How can a small helical protein grip a surface where greasy side chains lie among charges and exposed backbone groups? It has to cover the nonpolar parts without stranding polar atoms away from water. That is the problem posed by this target, a MoaD family protein from Halobacteroidaceae.

Target sequence: MKVKLLATLRDITDCKEVCLEASNINQVIDELIAEYGSAMENKLLDDKEVRESLTILVNGRNILYLDGLETELKTKDVVTIFPRVAGG

Starting minibinder, 90 residues: DNEIERVMAQGSPEAALSFAGILSLRITRAAKRNGKSIRKGERLIMRAPDAADDLYDAKKAGDKKAQKRNLRKLRRIFNQLSRELRRLEN

Predicted structure:
Amino acid sequence: MKVKLLATLRDITDCKEVCLEASNINQVIDELIAEYGSAMENKLLDDKEVRESLTILVNGRNILYLDGLETELKTKDVVTIFPRVAGG
Amino acid sequence: DNEIERVMAQGSPEAALSFAGILSLRITRAAKRNGKSIRKGERLIMRAPDAADDLYDAKKAGDKKAQKRNLRKLRRIFNQLSRELRRLEN
Repeated sequence: MKVKLLATLRDITDCKEVCLEASNINQVIDELIAEYGSAMENKLLDDKEVRESLTILVNGRNILYLDGLETELKTKDVVTIFPRVAGG
Repeated sequence: DNEIERVMAQGSPEAALSFAGILSLRITRAAKRNGKSIRKGERLIMRAPDAADDLYDAKKAGDKKAQKRNLRKLRRIFNQLSRELRRLEN
């Protein structure tokens, strides 16, 4: 599927989107860290947990009202990740 | 509304992106809680973060004309999403 990384996350990838093979959001996070290393880990994780300040969308829908990090993904899905400004 | 005008007055891509995320959250919640489908909102919700990221690019480039253009686009998108949210909450 397509993963869009916006704002300061794009500074790490140097591109607007990447293609990944993942079945849920947890796997997307793992694959991004594996590909881009500690710089990505620092942006995505706080104390080994996915930062509460991240916005993660599947086809525009916020995962907090789907299945959270266990939200299942299909090949045609688009994942969008970006940080929240106010409060971090 | 007042929230949209506050975000537009800041003119910052970071504030616009955060607000796009807030609207997506509110819309997703409203649709789930009320058992309603997001009619046009899926494509429109996806457009909001993209437009905010275009503003991010315009600011990095120092392109004031593009910044103004993208802010007008964002205002329209945010107003449309706010209307969708009201529909979902009714």

All structures and binding outcomes here are computed, not measured. Each mutant is compared with the reference, meaning the best design so far, and changes are always to the binder.

## Mutant 1: E14Q

Q: Binder E14, in helix 2, rests against target V85. True or false: E14Q would boost predicted affinity.

A: False; it stays level. Q14 keeps V85 and also reaches G88, so the charge seems dispensable.

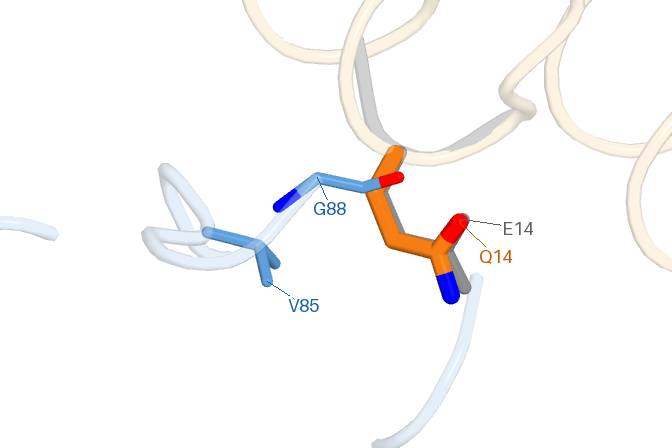
E14Q near target V85 and G88, with the old side chain gray, the new one orange and target residues blue. Only one of the repeated predictions is pictured each time, with dashes for its possible hydrogen bonds; a bond that most other predictions lack is treated as absent in the text.

## Mutant 2: L17F

Q: Binder L17, in helix 2, lies against target F82. Does L17F improve complementarity?

A: Yes, predicted binding improves, and this becomes the reference. F17 touches target L6 and A7 as well as F82, so the ring probably covers this nonpolar patch more fully. Binder S24 also switches its hydrogen bond from target G60 to N62.

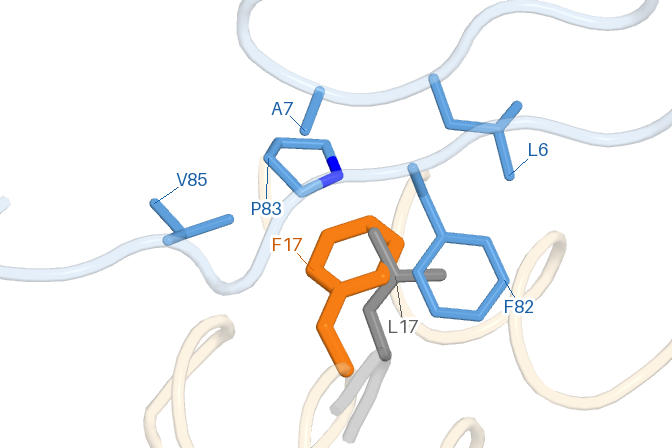
L17F with target L6, A7, F82, P83 and V85.

## Mutant 3: E42G

Q: Binder loop residue E42 contacts target N59 and forms a salt bridge with R61. Is E42G an upgrade?

A: Yes, a predicted upgrade, and it is carried forward. G42 only grazes target N59 and G60, so the contacts do not explain the gain. Glycine may let the loop settle more comfortably.

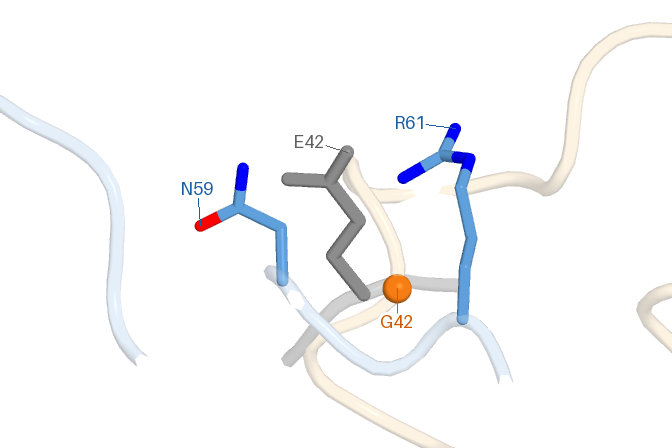
E42G with target N59 and R61.

## Mutant 4: G21L and P49E

Q: Binder G21, in helix 2, skims target T55, N62 and F82, while P49, in helix 3, sits on L6 and F82. If G21L and P49E were the only differences from the reference, would binding remain the same?

A: No, predicted binding falls sharply, and no reliable bound arrangement emerges. Leucine may crowd a tight space, or glutamate may bury a charge against nonpolar residues. Either could be responsible.

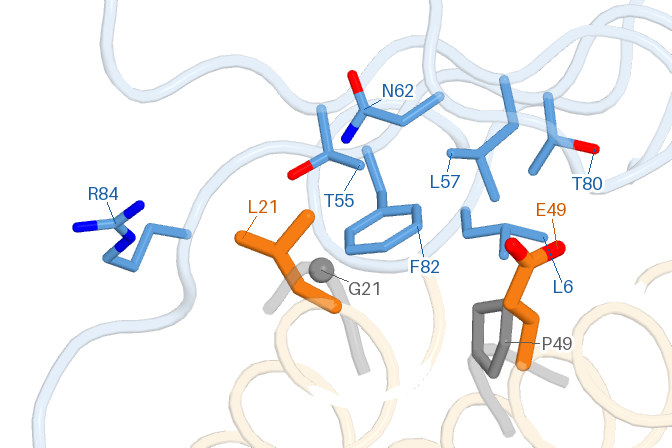
G21L and P49E with target residues including L6, T55, N62 and F82.

## Mutant 5: K32M and Y56N

Q: Binder K32, in helix 2, brushes target Y65 and L66. Y56, in helix 3, lies over target A7 and D11, hydrogen bonding to the latter. True or false: K32M with Y56N would raise predicted affinity.

A: False; it goes down. M32 still just brushes Y65, while N56 makes no lasting contact. Losing tyrosine's reach is the likelier cause, though neither change is tested alone.

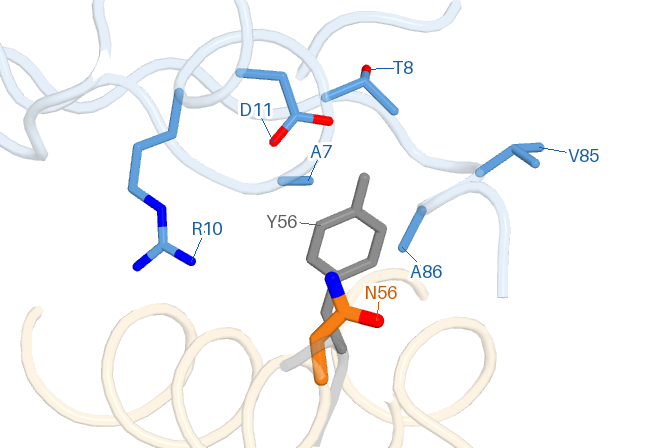
Y56N with target residues including A7 and D11.

## Mutant 6: G21S

Q: Binder G21 has only glancing contact with target T55, N62 and F82. Does G21S improve the fit?

A: No, modelled binding is essentially unchanged. S21 hydrogen bonds to T55 and touches F82. A small side chain appears to fit, but the new bond may only repay the cost of shedding water.

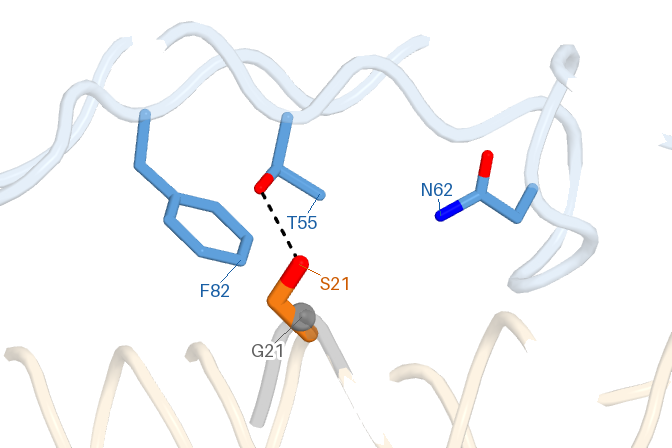
G21S with target T55, N62 and F82.

## Mutant 7: L25F and G42H

Q: Binder L25, in helix 2, nestles against target N62, L64 and Y65, and G42 grazes N59 and G60. Is L25F with G42H an upgrade?

A: No, a predicted downgrade. F25 loses N62, while H42 meets N59 and G60 and hydrogen bonds to the N59 backbone. The ring may fit less well than leucine, or the loop may miss its glycine.

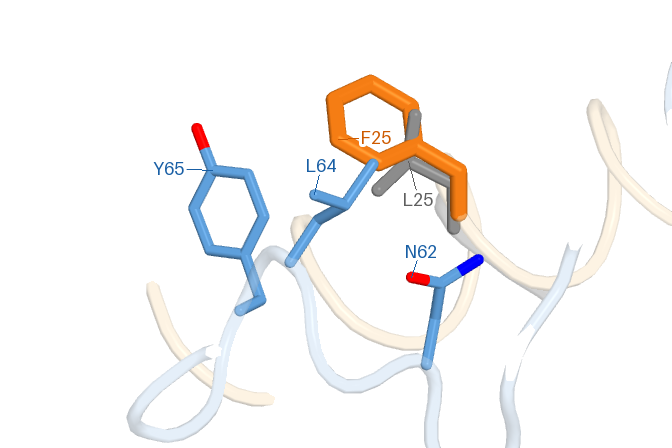
L25F with target N62, L64 and Y65.

## Mutant 8: T28G

Q: Binder T28, in helix 2, contacts target R61, N62 and Y65 and hydrogen bonds to the N62 backbone. With T28G alone, would binding hold steady?

A: No, it is predicted to weaken. G28 retains only a faint contact with Y65, and binder L25 loses that tyrosine. Threonine probably anchors this stretch, and glycine may also loosen the helix.

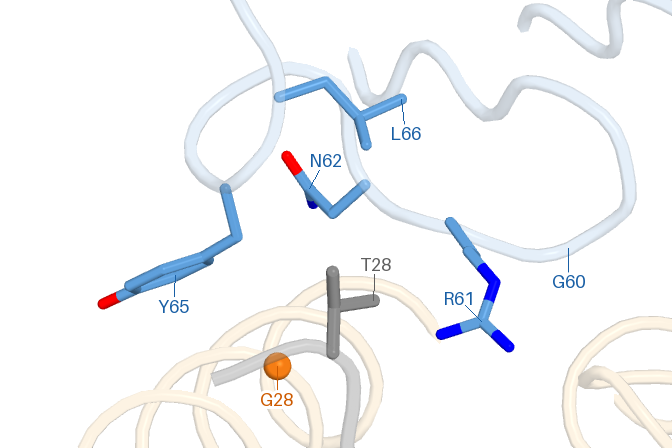
T28G with target residues including R61, N62 and Y65.

## Mutant 9: P49V and D53W

Q: In binder helix 3, P49 sits on target L6 and F82. D53 touches L6, hydrogen bonds to the A7 backbone and pairs with R10. True or false: P49V with D53W would boost predicted affinity.

A: False; it drops steeply. V49 trades its partners for target T80. W53 spreads over L5, L6, A7 and R10 but lacks aspartate's polar bonds. Bulk probably cannot replace them, though valine may share the blame.

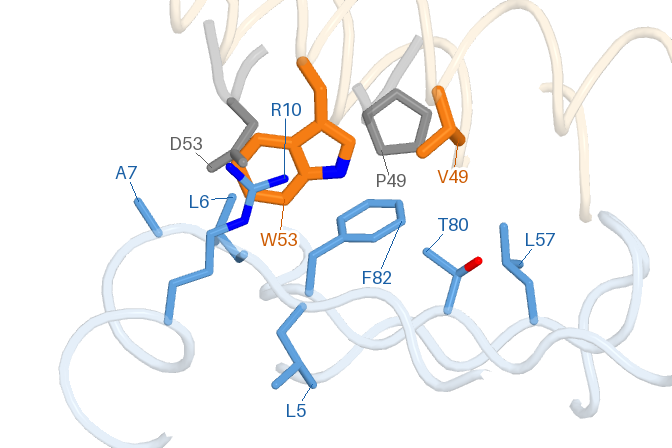
P49V and D53W with target residues including L6, R10, T80 and F82.

## Mutant 10: S24N

Q: Binder S24, in helix 2, touches target L57 and hydrogen bonds to N62. Does S24N improve complementarity?

A: No, predicted binding worsens greatly. N24 keeps L57 but bonds to the G60 backbone instead of N62. That swap hardly explains so large a loss; the bigger amide may be cramped.

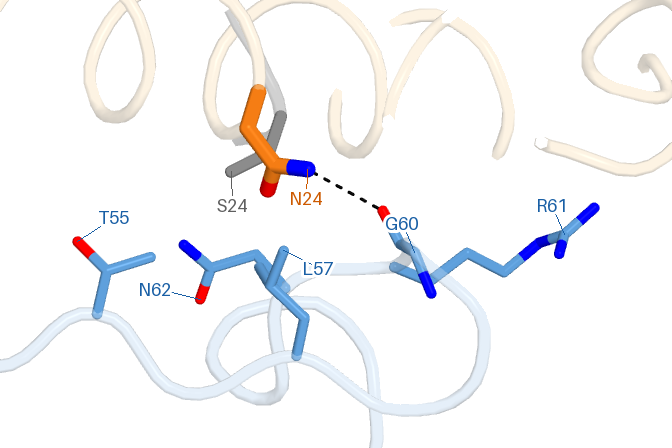
S24N with target residues including L57, G60 and N62.

## Mutant 11: E14Q

Q: Binder E14 still rests on target V85. Is E14Q an upgrade now that F17 and G42 are present?

A: No, more of a sidegrade in the predictions. Q14 touches target A86 instead, again suggesting a permissive position.

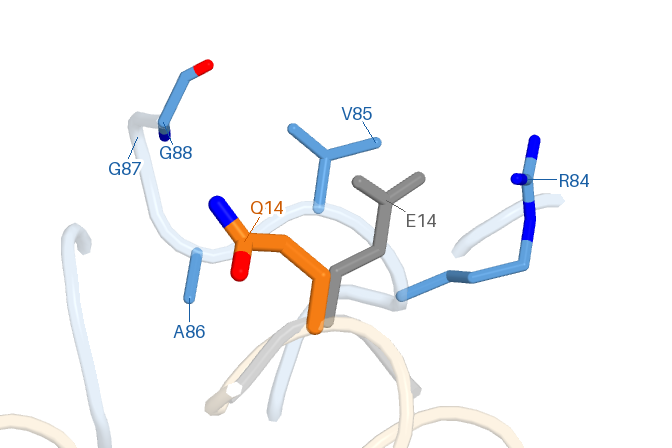
E14Q beside target residues R84 through G88.

## Mutant 12: D53L

Q: Binder D53 engages target L6, the A7 backbone and R10. If D53L were the only difference, would binding remain the same?

A: No, it is predicted to decrease. L53 gives up those partners and touches only target K16. This isolated change supports the idea that aspartate's charge and hydrogen bonding matter here.

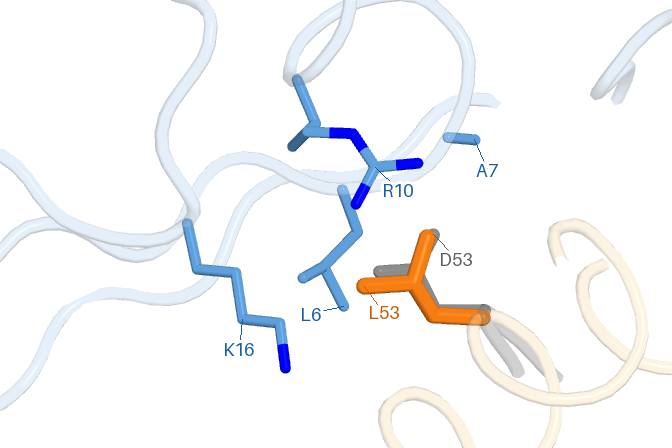
D53L with target L6, A7, R10 and K16.

## Mutant 13: F17V

Q: In the reference, binder F17 covers target L6, A7, F82 and V85. True or false: F17V would strengthen predicted binding.

A: False; it weakens. V17 keeps L6, A7 and F82 but loses V85, and the binder shifts on the target. Since leucine also trails phenylalanine, this patch seems to favor a large, flat side chain.

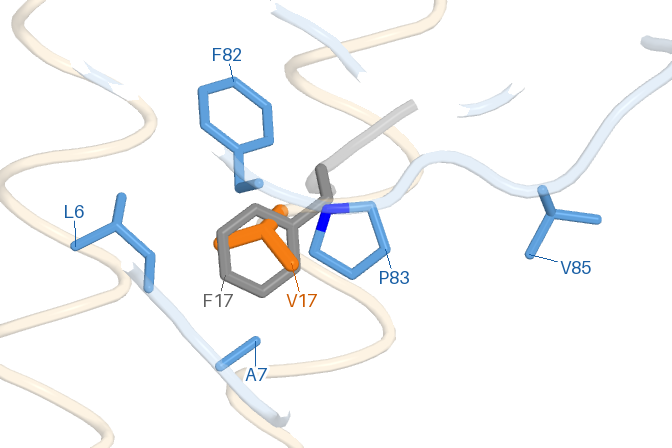
F17V with target L6, A7, F82, P83 and V85.

## Mutant 14: K32R and M46E

Q: Binder K32 brushes target Y65 and L66, while M46, in helix 3, lies against N59, G60 and V78. Does K32R with M46E improve the interface?

A: Yes, predicted binding improves, and both changes enter the reference. R32 hydrogen bonds to the backbone of Y65 and L66. E46 forms a salt bridge with target K4 and hydrogen bonds to T80 and the G60 backbone. Both plausibly satisfy available polar groups, but their contributions cannot be separated.

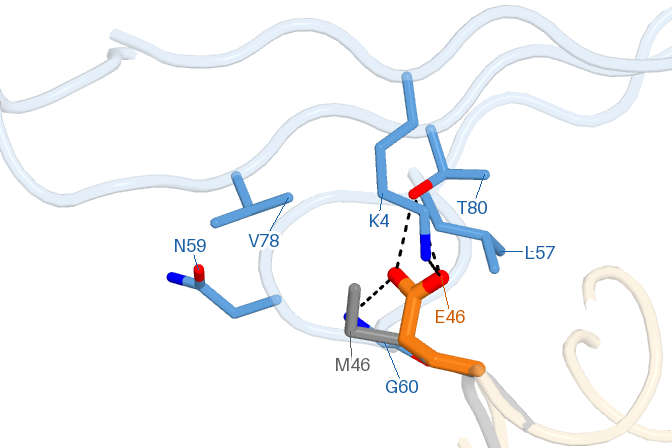
M46E with target residues including K4, G60 and T80.

## Mutant 15: I45V and K60E

Q: In binder helix 3, I45 leans on target G60, and K60 pairs with target D11. Is I45V with K60E an upgrade?

A: No, a predicted sidegrade, so the reference stands. V45 still meets G60, while E60 has no persistent partner. The lost salt bridge may be worth little at the interface's edge.

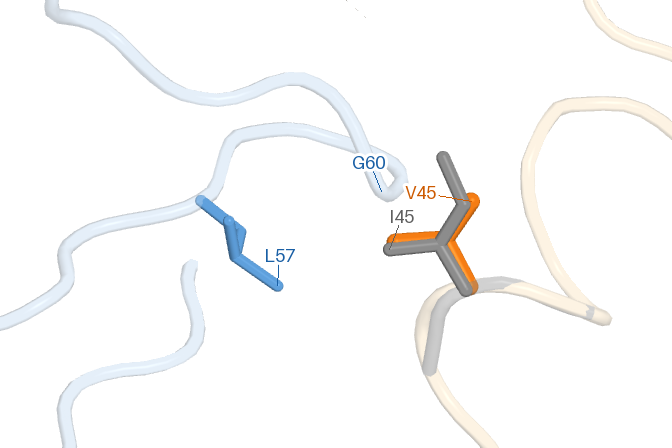
I45V with target L57 and G60.

## Mutant 16: R29M and R32I

Q: In binder helix 2, R29 lies against target Y65, and R32 bonds to the backbone of Y65 and L66. With R29M and R32I, would binding remain the same?

A: Yes, it is predicted to stay about the same, and neither change is kept. M29 and I32 both contact Y65, so nonpolar packing may offset the lost hydrogen bonds, or those bonds may add little.

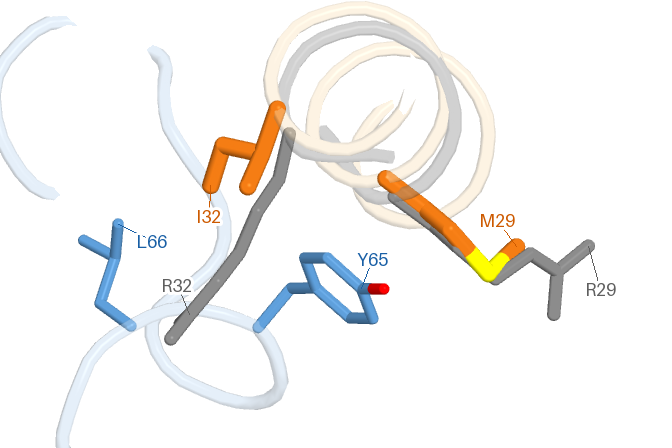
R29M and R32I with target Y65 and L66.

## What this target wants

The best design overall is mutant 14, carrying L17F, K32R, E42G and M46E. It is predicted to bind far better than the start, with a confidently modelled interface.

Final sequence: DNEIERVMAQGSPEAAFSFAGILSLRITRAARRNGKSIRKGGRLIERAPDAADDLYDAKKAGDKKAQKRNLRKLRRIFNQLSRELRRLEN

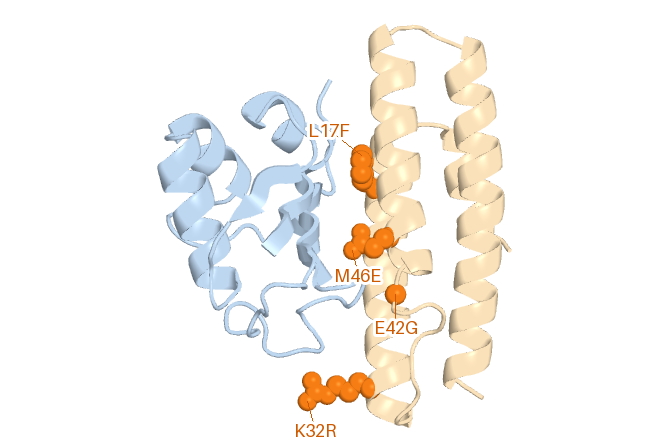
The final complex, with the target pale blue, the binder pale orange and side chains that differ from the start as orange spheres.

The predictions favor an aromatic ring at binder position 17 over target L6, A7 and F82, a small serine at 24 and threonine at 28 against target N62, and aspartate at 53 facing target R10 and the A7 backbone. They also favor glycine over glutamate in the loop at 42.

Paired changes give weaker support for binder L25 beside target Y65, P49 over F82, Y56 beside D11, and E46 facing K4. Binder positions 14, 29, 32, 45 and 60 appear more forgiving, and 21 accepts serine.

The predictions argue against enlarging binder S24, shrinking F17 or T28, making D53 nonpolar, or combining bulk at 21 with a charge at 49.